# Minibinder substitutions against a putative nickel-responsive regulator from Chromatiaceae

Target sequence: MSSVEESVREETIRFSVSLPRPLLDELDRRVVKKGYASRSELVRDLIRERIVEETWERGDVEVAGVLTIVYDHHQRELTQHILDIQHRQYIHVVATTHVHMDHHNCLETIIIRGMPVEIERLSLEIGGLRGVRFSELTRASRVQN

Starting binder sequence: EDILDRYRRILAKPGDISEFEKRQILKVLKVVSRVLKRFRGNSSDAEEIVDSIFDAILEYFKQ

Predicted starting complex, target first:
Amino acid sequence: MSSVEESVREETIRFSVSLPRPLLDELDRRVVKKGYASRSELVRDLIRERIVEETWERGDVEVAGVLTIVYDHHQRELTQHILDIQHRQYIHVVATTHVHMDHHNCLETIIIRGMPVEIERLSLEIGGLRGVRFSELTRASRVQN
Amino acid sequence: EDILDRYRRILAKPGDISEFEKRQILKVLKVVSRVLKRFRGNSSDAEEIVDSIFDAILEYFKQ
């Protein structure tokens, strides 16, 4: 273990909120549909998801993303171009998975850390290459309790 | 989505990652599953492919 885990024991503070009946019904439906144990768990996740979105919008801290792509790896120039993009100085490729799905389709996931604008740029650049058949960026970040 | 149910059960075990991080992993696996269905169909090795991707992503969140 190279770093001290900063596990902060924070108190859970209760508060109440008033909602119009139809909005409360929507909340309760999602609690059931998504398998949350409580309204509080769903609300915490909604807040965290919004925080992740805002972090990406502000762009002032390092975040994480997972880029999922499908391409034809027999196109040597394309494969080399994808590798060159991954070695840029302003991003950190944490891990990749590379799987031959069939003769013409390679699935690759690329876990990337960097500033949001750099990850967005990388995602758009790879997705715009001729021969990339699928590209989707999953935006993430770690959010404290 | 049968494949995702397997990983939901694996992630339900007690561990060091938060419920929110577990859902972020499942978001990625949902994308991967969609890709595999589109490009490969219901092949017998899809589960092995998802396993390798799951392991890589899980290791990231455990750090």

All structures and outcomes here were computed, with each effect judged by a prediction model's score and nothing measured in the lab.

## Glu19→Pro

Glu19, in the binder's second helix, made no steady contact with the target. Replacing it with proline left predicted affinity about the same. Proline found no partner either, which probably explains the indifference. The starting design remained the parent sequence.

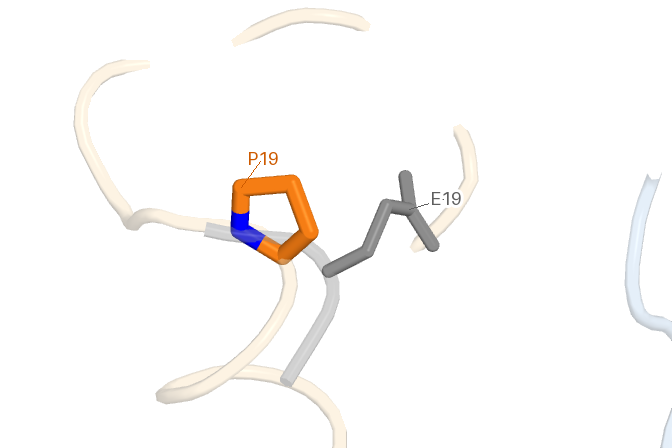
Glu19→Pro, with the old side chain gray and the new one orange; target residues, blue in close-ups, are too distant to appear here. Each close-up shows one of several predicted models, with close polar atoms joined by dashes; the text follows the consensus of the predictions, so the two can differ.

## Phe39→Gln

Phe39, further along the second helix, lay against the target's Val70, Met101, Asn105, Arg133 and Phe134. With glutamine there, computed binding went down. Gln39 touched Met101 and hydrogen-bonded to Asn105 but lost the other partners. A polar amide was probably a poor substitute for a ring on this largely nonpolar patch.

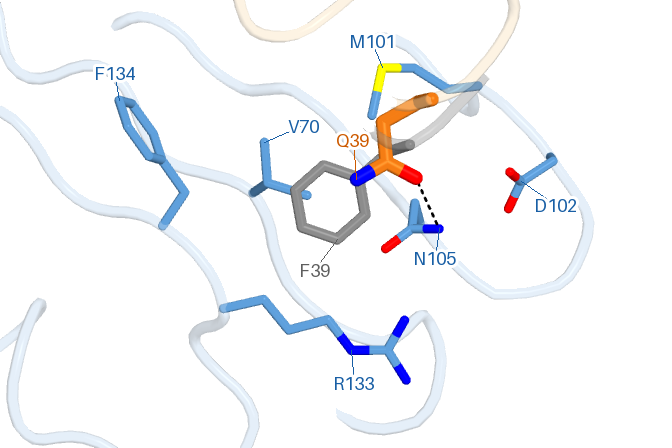
Phe39→Gln beside the target's Val70, Met101, Asn105, Arg133 and Phe134.

## Glu21→Met and Val32→Ala

In the second helix, Glu21 grazed the target's Arg142, and Val32 lightly touched its Thr68, Leu107 and Thr109. The candidate was far inferior by the score. Met21 only brushed the target's Ala140 and Ser141, Ala32 only its Leu107, and the binder's Gln24 lost its hold on Ala140 and Ser141. Shrinking Val32 may have loosened the packing, but neither substitution was tested alone.

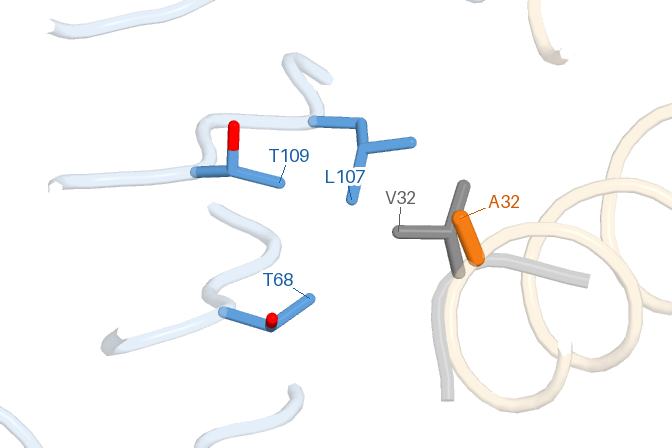
Val32→Ala near the target's Thr68, Leu107 and Thr109.

## Gln24→Asn and Phe39→Tyr

Gln24, in the second helix, rested on the target's Ala140 and hydrogen-bonded to its Ser141 backbone, while Phe39 covered the patch around target Met101. Predicted affinity hardly moved, and the parent sequence stayed. The shorter Asn24 kept only Ala140. Tyr39 kept Val70, Met101 and Asn105 but not Arg133 or Phe134, and contacts shifted around the binder's Phe20. Retaining an aromatic ring at 39 may have been enough.

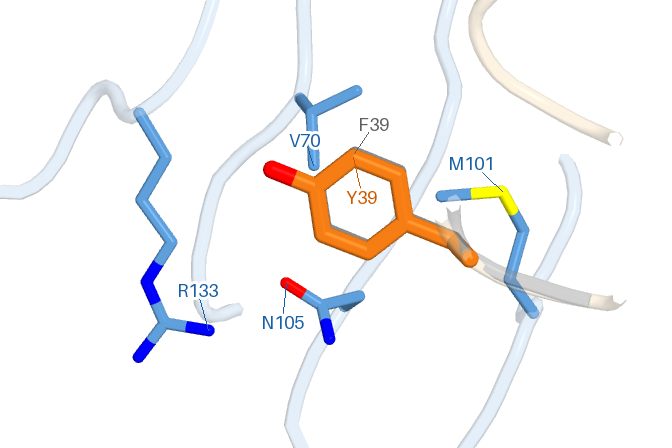
Phe39→Tyr with the target's Val70, Met101, Asn105 and Arg133, the old binder laid onto the new pose.

## Val31→Tyr and Tyr60→Thr

Val31, midway along the second helix, sat on the target's Thr68, Phe134 and Glu136. Tyr60, in the third helix, touched target Ala64, Val94, Ile111 and Arg113 and made a backbone hydrogen bond to Arg142. Computed binding fell sharply. The model could not place this binder reliably, so no new contacts could be read. Crowding at 31, loss of the ring at 60, or both could have been responsible.

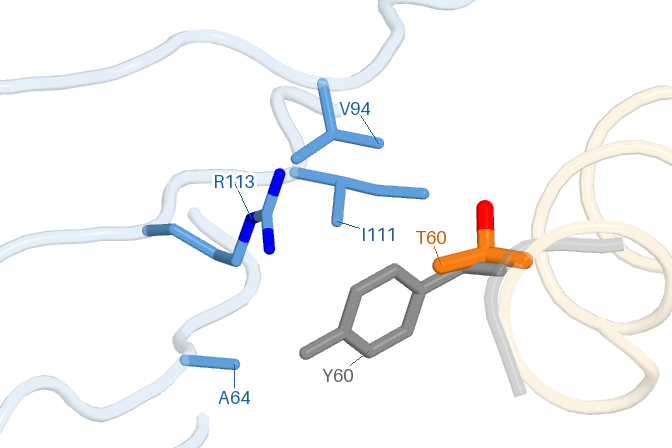
Tyr60→Thr, laid onto the earlier design's pose, with the target's Ala64, Val94, Ile111 and Arg113.

## Val28→Gly and Arg34→Ala

In the second helix, Val28 contacted the target's Val66 and Thr138, and Arg34 formed a salt bridge with its Glu136. Predicted affinity was much lower with the pair, and no trustworthy pose emerged. Glycine removes a nonpolar side chain and tends to destabilize helices, making it a plausible cause, though the charge at 34 disappeared too.

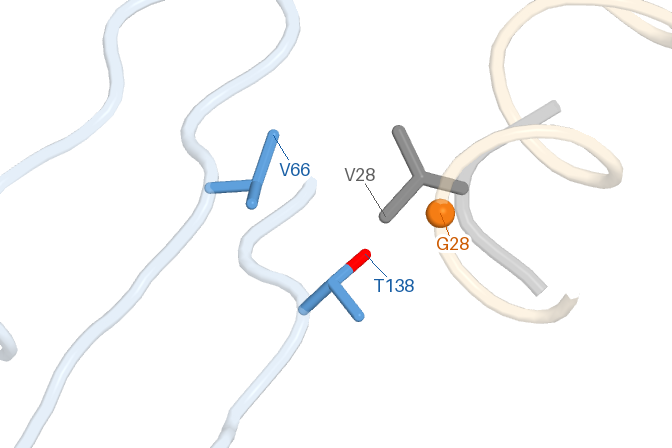
Val28→Gly facing the target's Val66 and Thr138.

## Arg34→His

This candidate changed only Arg34, the salt-bridge partner of the target's Glu136. It was level with the parent sequence by the score and was not kept. His34 gave up the bridge and leaned on target Phe134 instead. Either the charge pair contributed little or the new packing made up for it.

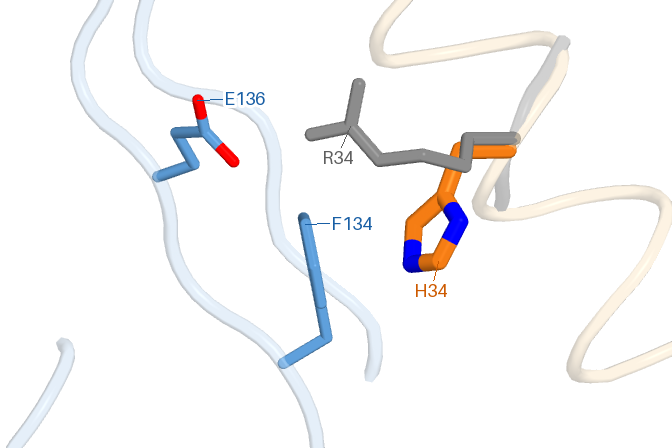
Arg34→His beside the target's Phe134 and Glu136.

## Phe39→Trp

Tryptophan replaced the Phe39 ring that spanned the target's Val70, Met101, Asn105, Arg133 and Phe134. Computed binding was essentially unchanged, so phenylalanine stayed. Trp39 reached the same residues, suggesting that the patch had room for a larger aromatic group without rewarding it.

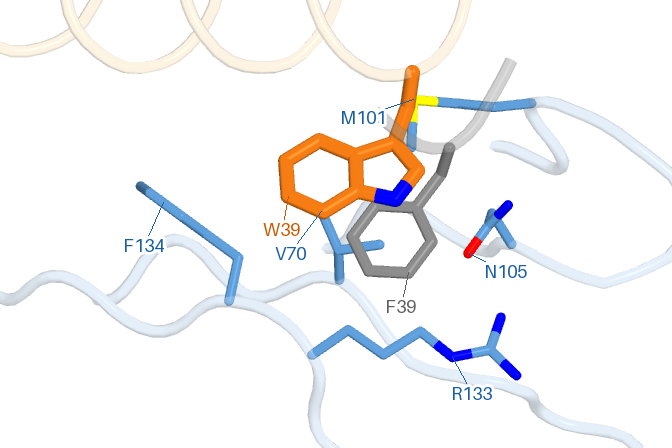
Phe39→Trp against the target's Val70, Met101, Asn105, Arg133 and Phe134.

## Phe39→Asp and Phe61→Leu

Phe39 covered the target's Met101 patch, and Phe61, in the third helix, made a backbone hydrogen bond to target Arg142. The candidate was greatly inferior by the score, and its placement was too uncertain to interpret. Given the glutamine result, a short, charged residue on that nonpolar surface was the likelier problem, although Leu61 may have contributed.

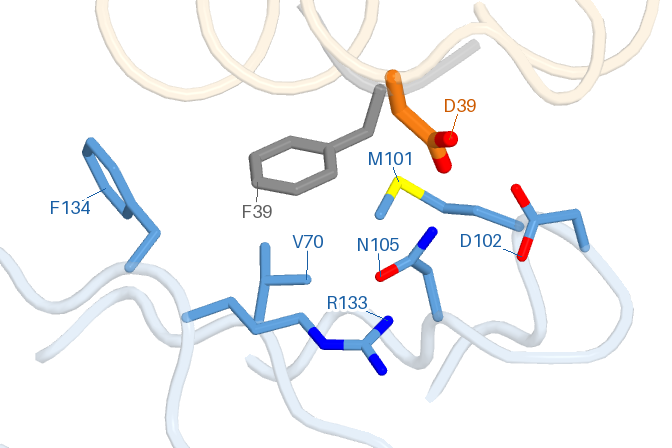
Phe39→Asp, laid onto the earlier design's pose, among the target's Val70, Met101, Asp102, Asn105, Arg133 and Phe134.

## Arg40→Ala

Arg40, in the second helix, lay against the target's Met101 and hydrogen-bonded to its backbone. Trimming it to alanine made little difference to predicted affinity, and the parent sequence was retained. Ala40 still touched Met101, so the hydrogen bond and positive charge appeared dispensable.

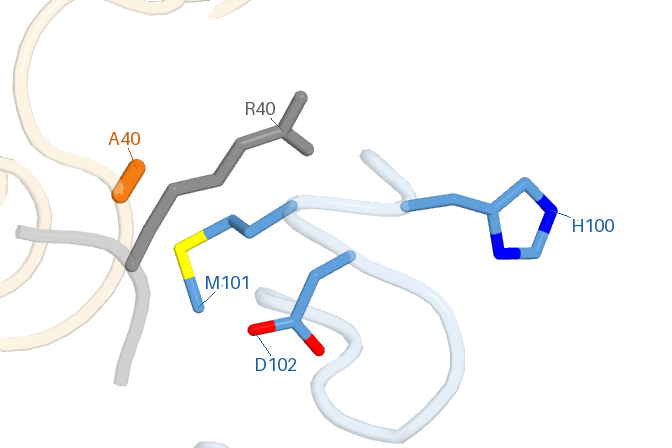
Arg40→Ala near the target's His100, Met101 and Asp102.

## Phe39→Leu

Here leucine took the place of Phe39, whose partners ran from the target's Val70 and Met101 to its Phe134. Computed binding went down. Leu39 kept Val70, Met101 and Asn105 but missed Arg133 and Phe134, and the binder's Val35 lost touch with Met101. The Tyr39 candidate had missed Arg133 and Phe134 without penalty, so a broad, flat ring probably mattered more than those particular contacts.

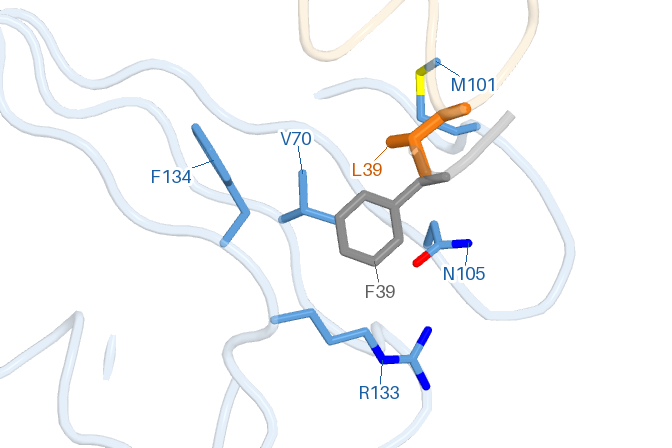
Phe39→Leu with the target's Val70, Met101, Asn105, Arg133 and Phe134.

## Lys27→Arg and Val31→Met

Lys27, in the second helix, formed a salt bridge with the target's Glu49 and touched its Thr138, while Val31 sat on target Thr68, Phe134 and Glu136. Predicted affinity was lower for this pair. Arg27 held no steady contact. Met31 kept valine's partners, but the binder's Arg34 lost its bridge to Glu136 and its Val35 lost Met101. Extra bulk may have disturbed the fit, though the two effects could not be separated.

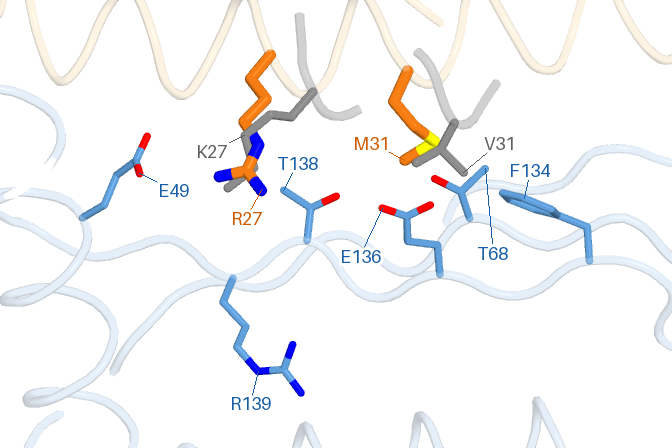
Lys27→Arg and Val31→Met near the target's Glu49, Thr68, Phe134, Glu136 and Thr138.

## Glu21→Tyr

Glu21, which only skimmed the target's Arg142, became tyrosine. The score placed this candidate alongside the parent sequence, and it was not adopted. Tyr21 packed against target Arg142 and Gln144 and hydrogen-bonded to the Arg142 backbone. Meanwhile the binder's Phe20 lost target Asp45 and Glu49, and its Arg23 lost Tyr36, so gains and losses may have cancelled.

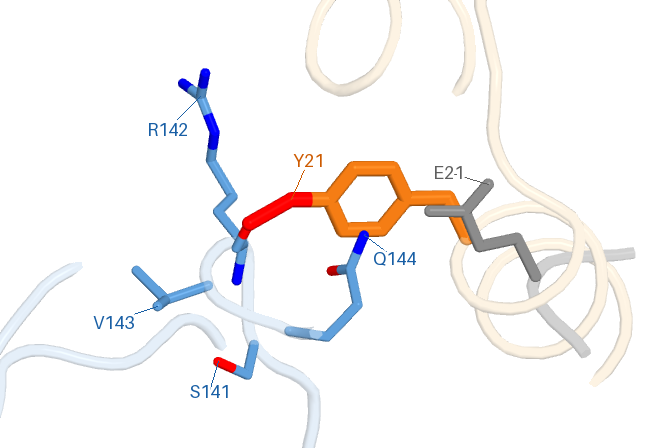
Glu21→Tyr beside the target's Ser141, Arg142, Val143 and Gln144.

## Lys27→Tyr and Phe61→Tyr

Lys27 contacted the target's Glu49 and Thr138, and the Phe61 backbone bonded to target Arg142. With tyrosine at both positions, the candidate was inferior by the score. Tyr61 preserved its backbone bond. Tyr27 kept Thr138 and traded the Glu49 salt bridge for a hydrogen bond to target Glu136, while the binder's Gln24 lost its bond to Ser141. The larger rearrangement at 27 hinted at a cause without isolating it.

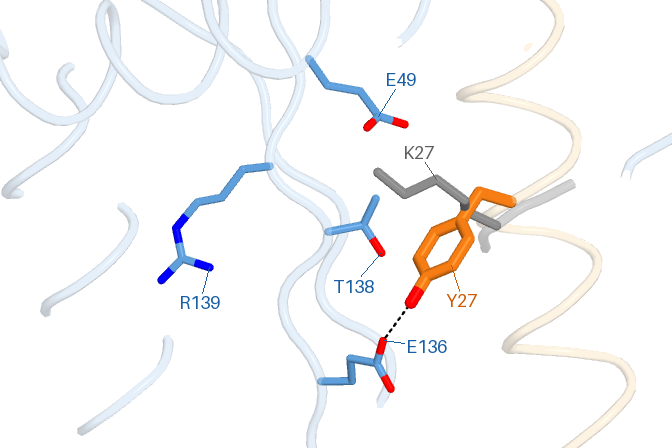
Lys27→Tyr among the target's Glu49, Glu136, Thr138 and Arg139.

## Lys30→Glu and Tyr60→Phe

Lys30, in the second helix, had no steady target partner, whereas Tyr60 lay on the target's Ala64, Val94, Ile111 and Arg113. Computed binding went up, and this candidate became the parent sequence. Glu30 also made no steady contact. Phe60 kept the nonpolar partners and the backbone bond to target Arg142 but left Arg113. Dropping the hydroxyl may have suited this hydrophobic site, or the charge reversal may have helped a helix rich in lysine and arginine.

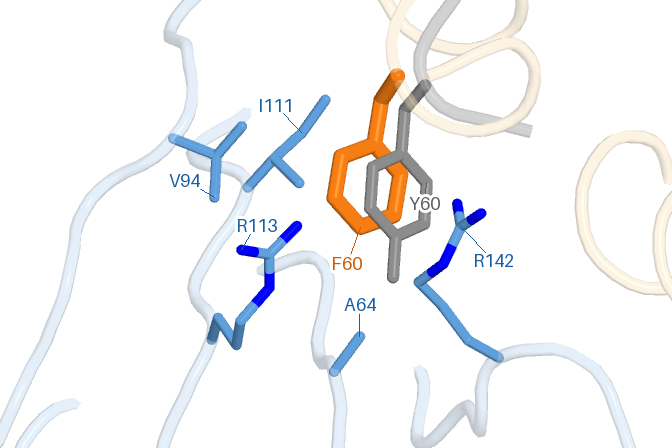
Tyr60→Phe with the target's Ala64, Val94, Ile111, Arg113 and Arg142.

## Ala56→Pro

Ala56, in the third helix, made only glancing contact with the target's Thr97 and Ile111. Predicted affinity was higher with proline, which was carried forward. Pro56 settled against Thr97. Elsewhere, the binder's Arg8 gained a hydrogen bond to the target's Lys34 backbone and Phe61 reached target Ala140, while Lys27 lost its salt bridge. Proline usually strains a helix, but here it may have adjusted the helix's shape and seating favorably.

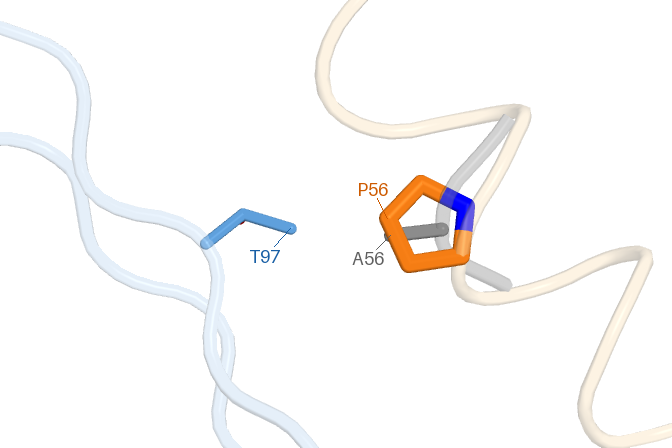
Ala56→Pro next to the target's Thr97.

## Arg40→Ile

Arg40 still touched the target's Met101 and bonded to its backbone. The isoleucine candidate was superior by the score and became the parent sequence. Ile40 packed against Met101, now joined by the binder's Ile49, and Phe60 gained packing with target Arg142, although Arg8 lost its hydrogen bond. Since alanine had been neutral in the starting design, the benefit probably came from added nonpolar bulk around the methionine.

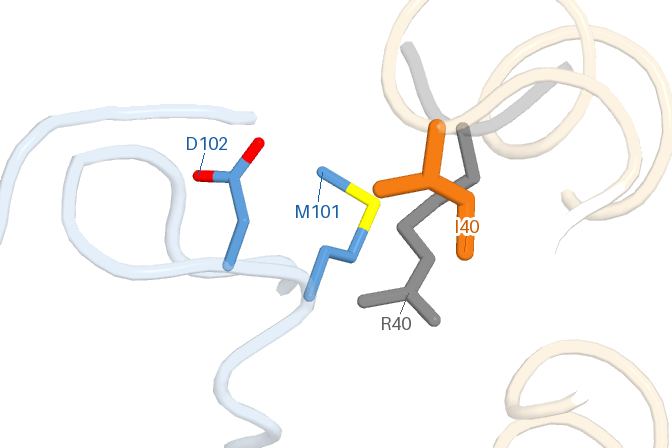
Arg40→Ile beside the target's Met101 and Asp102.

## Phe20→Tyr

Phe20, early in the second helix, rested on a target helix at Asp45, Arg48, Glu49 and Val52. Adding a hydroxyl sent computed binding down, and phenylalanine stayed. Tyr20 kept only Arg48 of those partners and hydrogen-bonded to target Ser141, which lost its bond to the binder's Gln24. The hydroxyl seemingly drew the ring off the helix, sacrificing packing to swap one hydrogen bond for another.

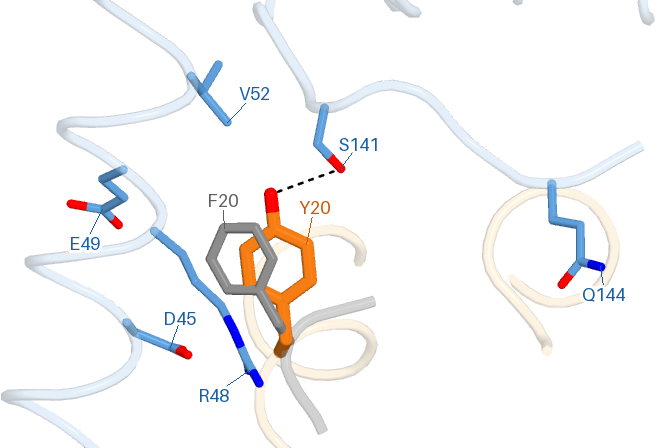
Phe20→Tyr among the target's Asp45, Arg48, Glu49, Val52, Ser141 and Gln144.

## Glu19→Pro and Glu21→His

Glu19 had no steady partner, and Glu21 merely brushed the target's Arg142 and Gln144. Together these substitutions gave higher predicted affinity and were kept. Pro19 packed against target Arg48, while His21 lay on Arg142 and hydrogen-bonded to its backbone. The binder's Arg8 regained its bond to target Lys34. Proline alone had been neutral in the starting design, and Tyr21 had made similar contacts without benefit, so the gain may have depended on the combination or on the intervening substitutions.

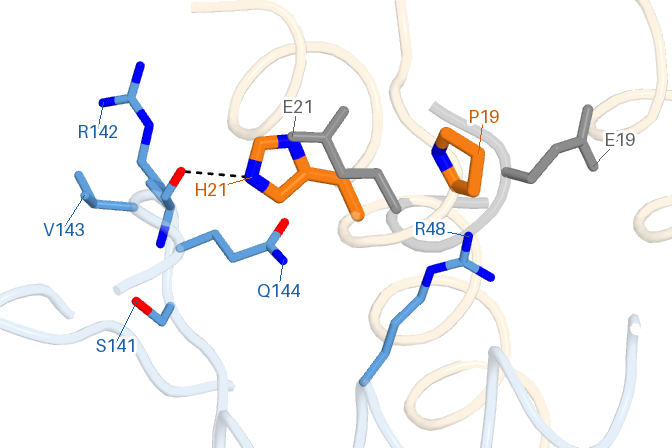
Glu19→Pro and Glu21→His with the target's Arg48, Ser141, Arg142, Val143 and Gln144.

## The final design and what the predictions favored

The last candidate was the best overall, far superior to the start by the score and with a confidently modelled interface. It carried Glu19→Pro, Glu21→His, Lys30→Glu, Arg40→Ile, Ala56→Pro and Tyr60→Phe.

Final binder sequence: EDILDRYRRILAKPGDISPFHKRQILKVLEVVSRVLKRFIGNSSDAEEIVDSIFDPILEFFKQ

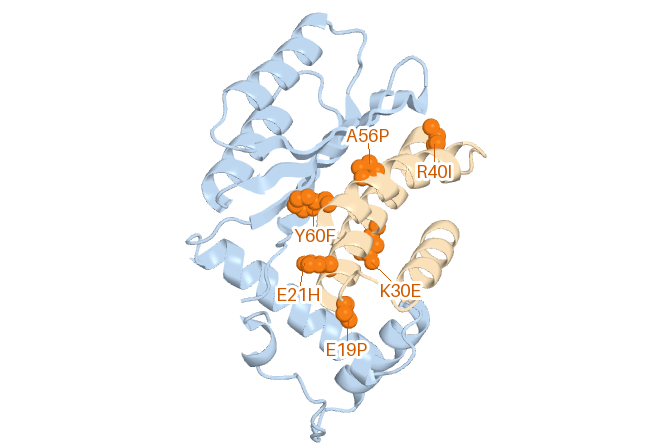
The final complex, with the target pale blue, the binder pale orange and side chains that differ from the start as orange spheres.

The predictions favored nonpolar coverage of the target's strands by the binder's second and third helices. Binder position 39 needed an aromatic ring on the target's Val70 and Met101, with isoleucine at 40 adding packing beside it. Phenylalanine suited position 60, over target Ala64, Val94 and Ile111, and position 20, against the target helix bearing Arg48 and Val52. Between these anchors, compact valines at 28, 31 and 32 were best left alone, although that evidence came only from paired substitutions. Proline at 56 was favored against target Thr97, as was the pairing of Pro19 and His21 against target Arg48 and Arg142.

Individual polar contacts seemed to count for less, since the salt bridge from binder position 34 and the hydrogen bond from 40 were both expendable. The predictions argued against polar or aliphatic residues at 39 and a hydroxyl at 20. More tentatively, they argued against replacing Lys27, putting glycine at 28, adding bulk at 31 or removing the ring at 60.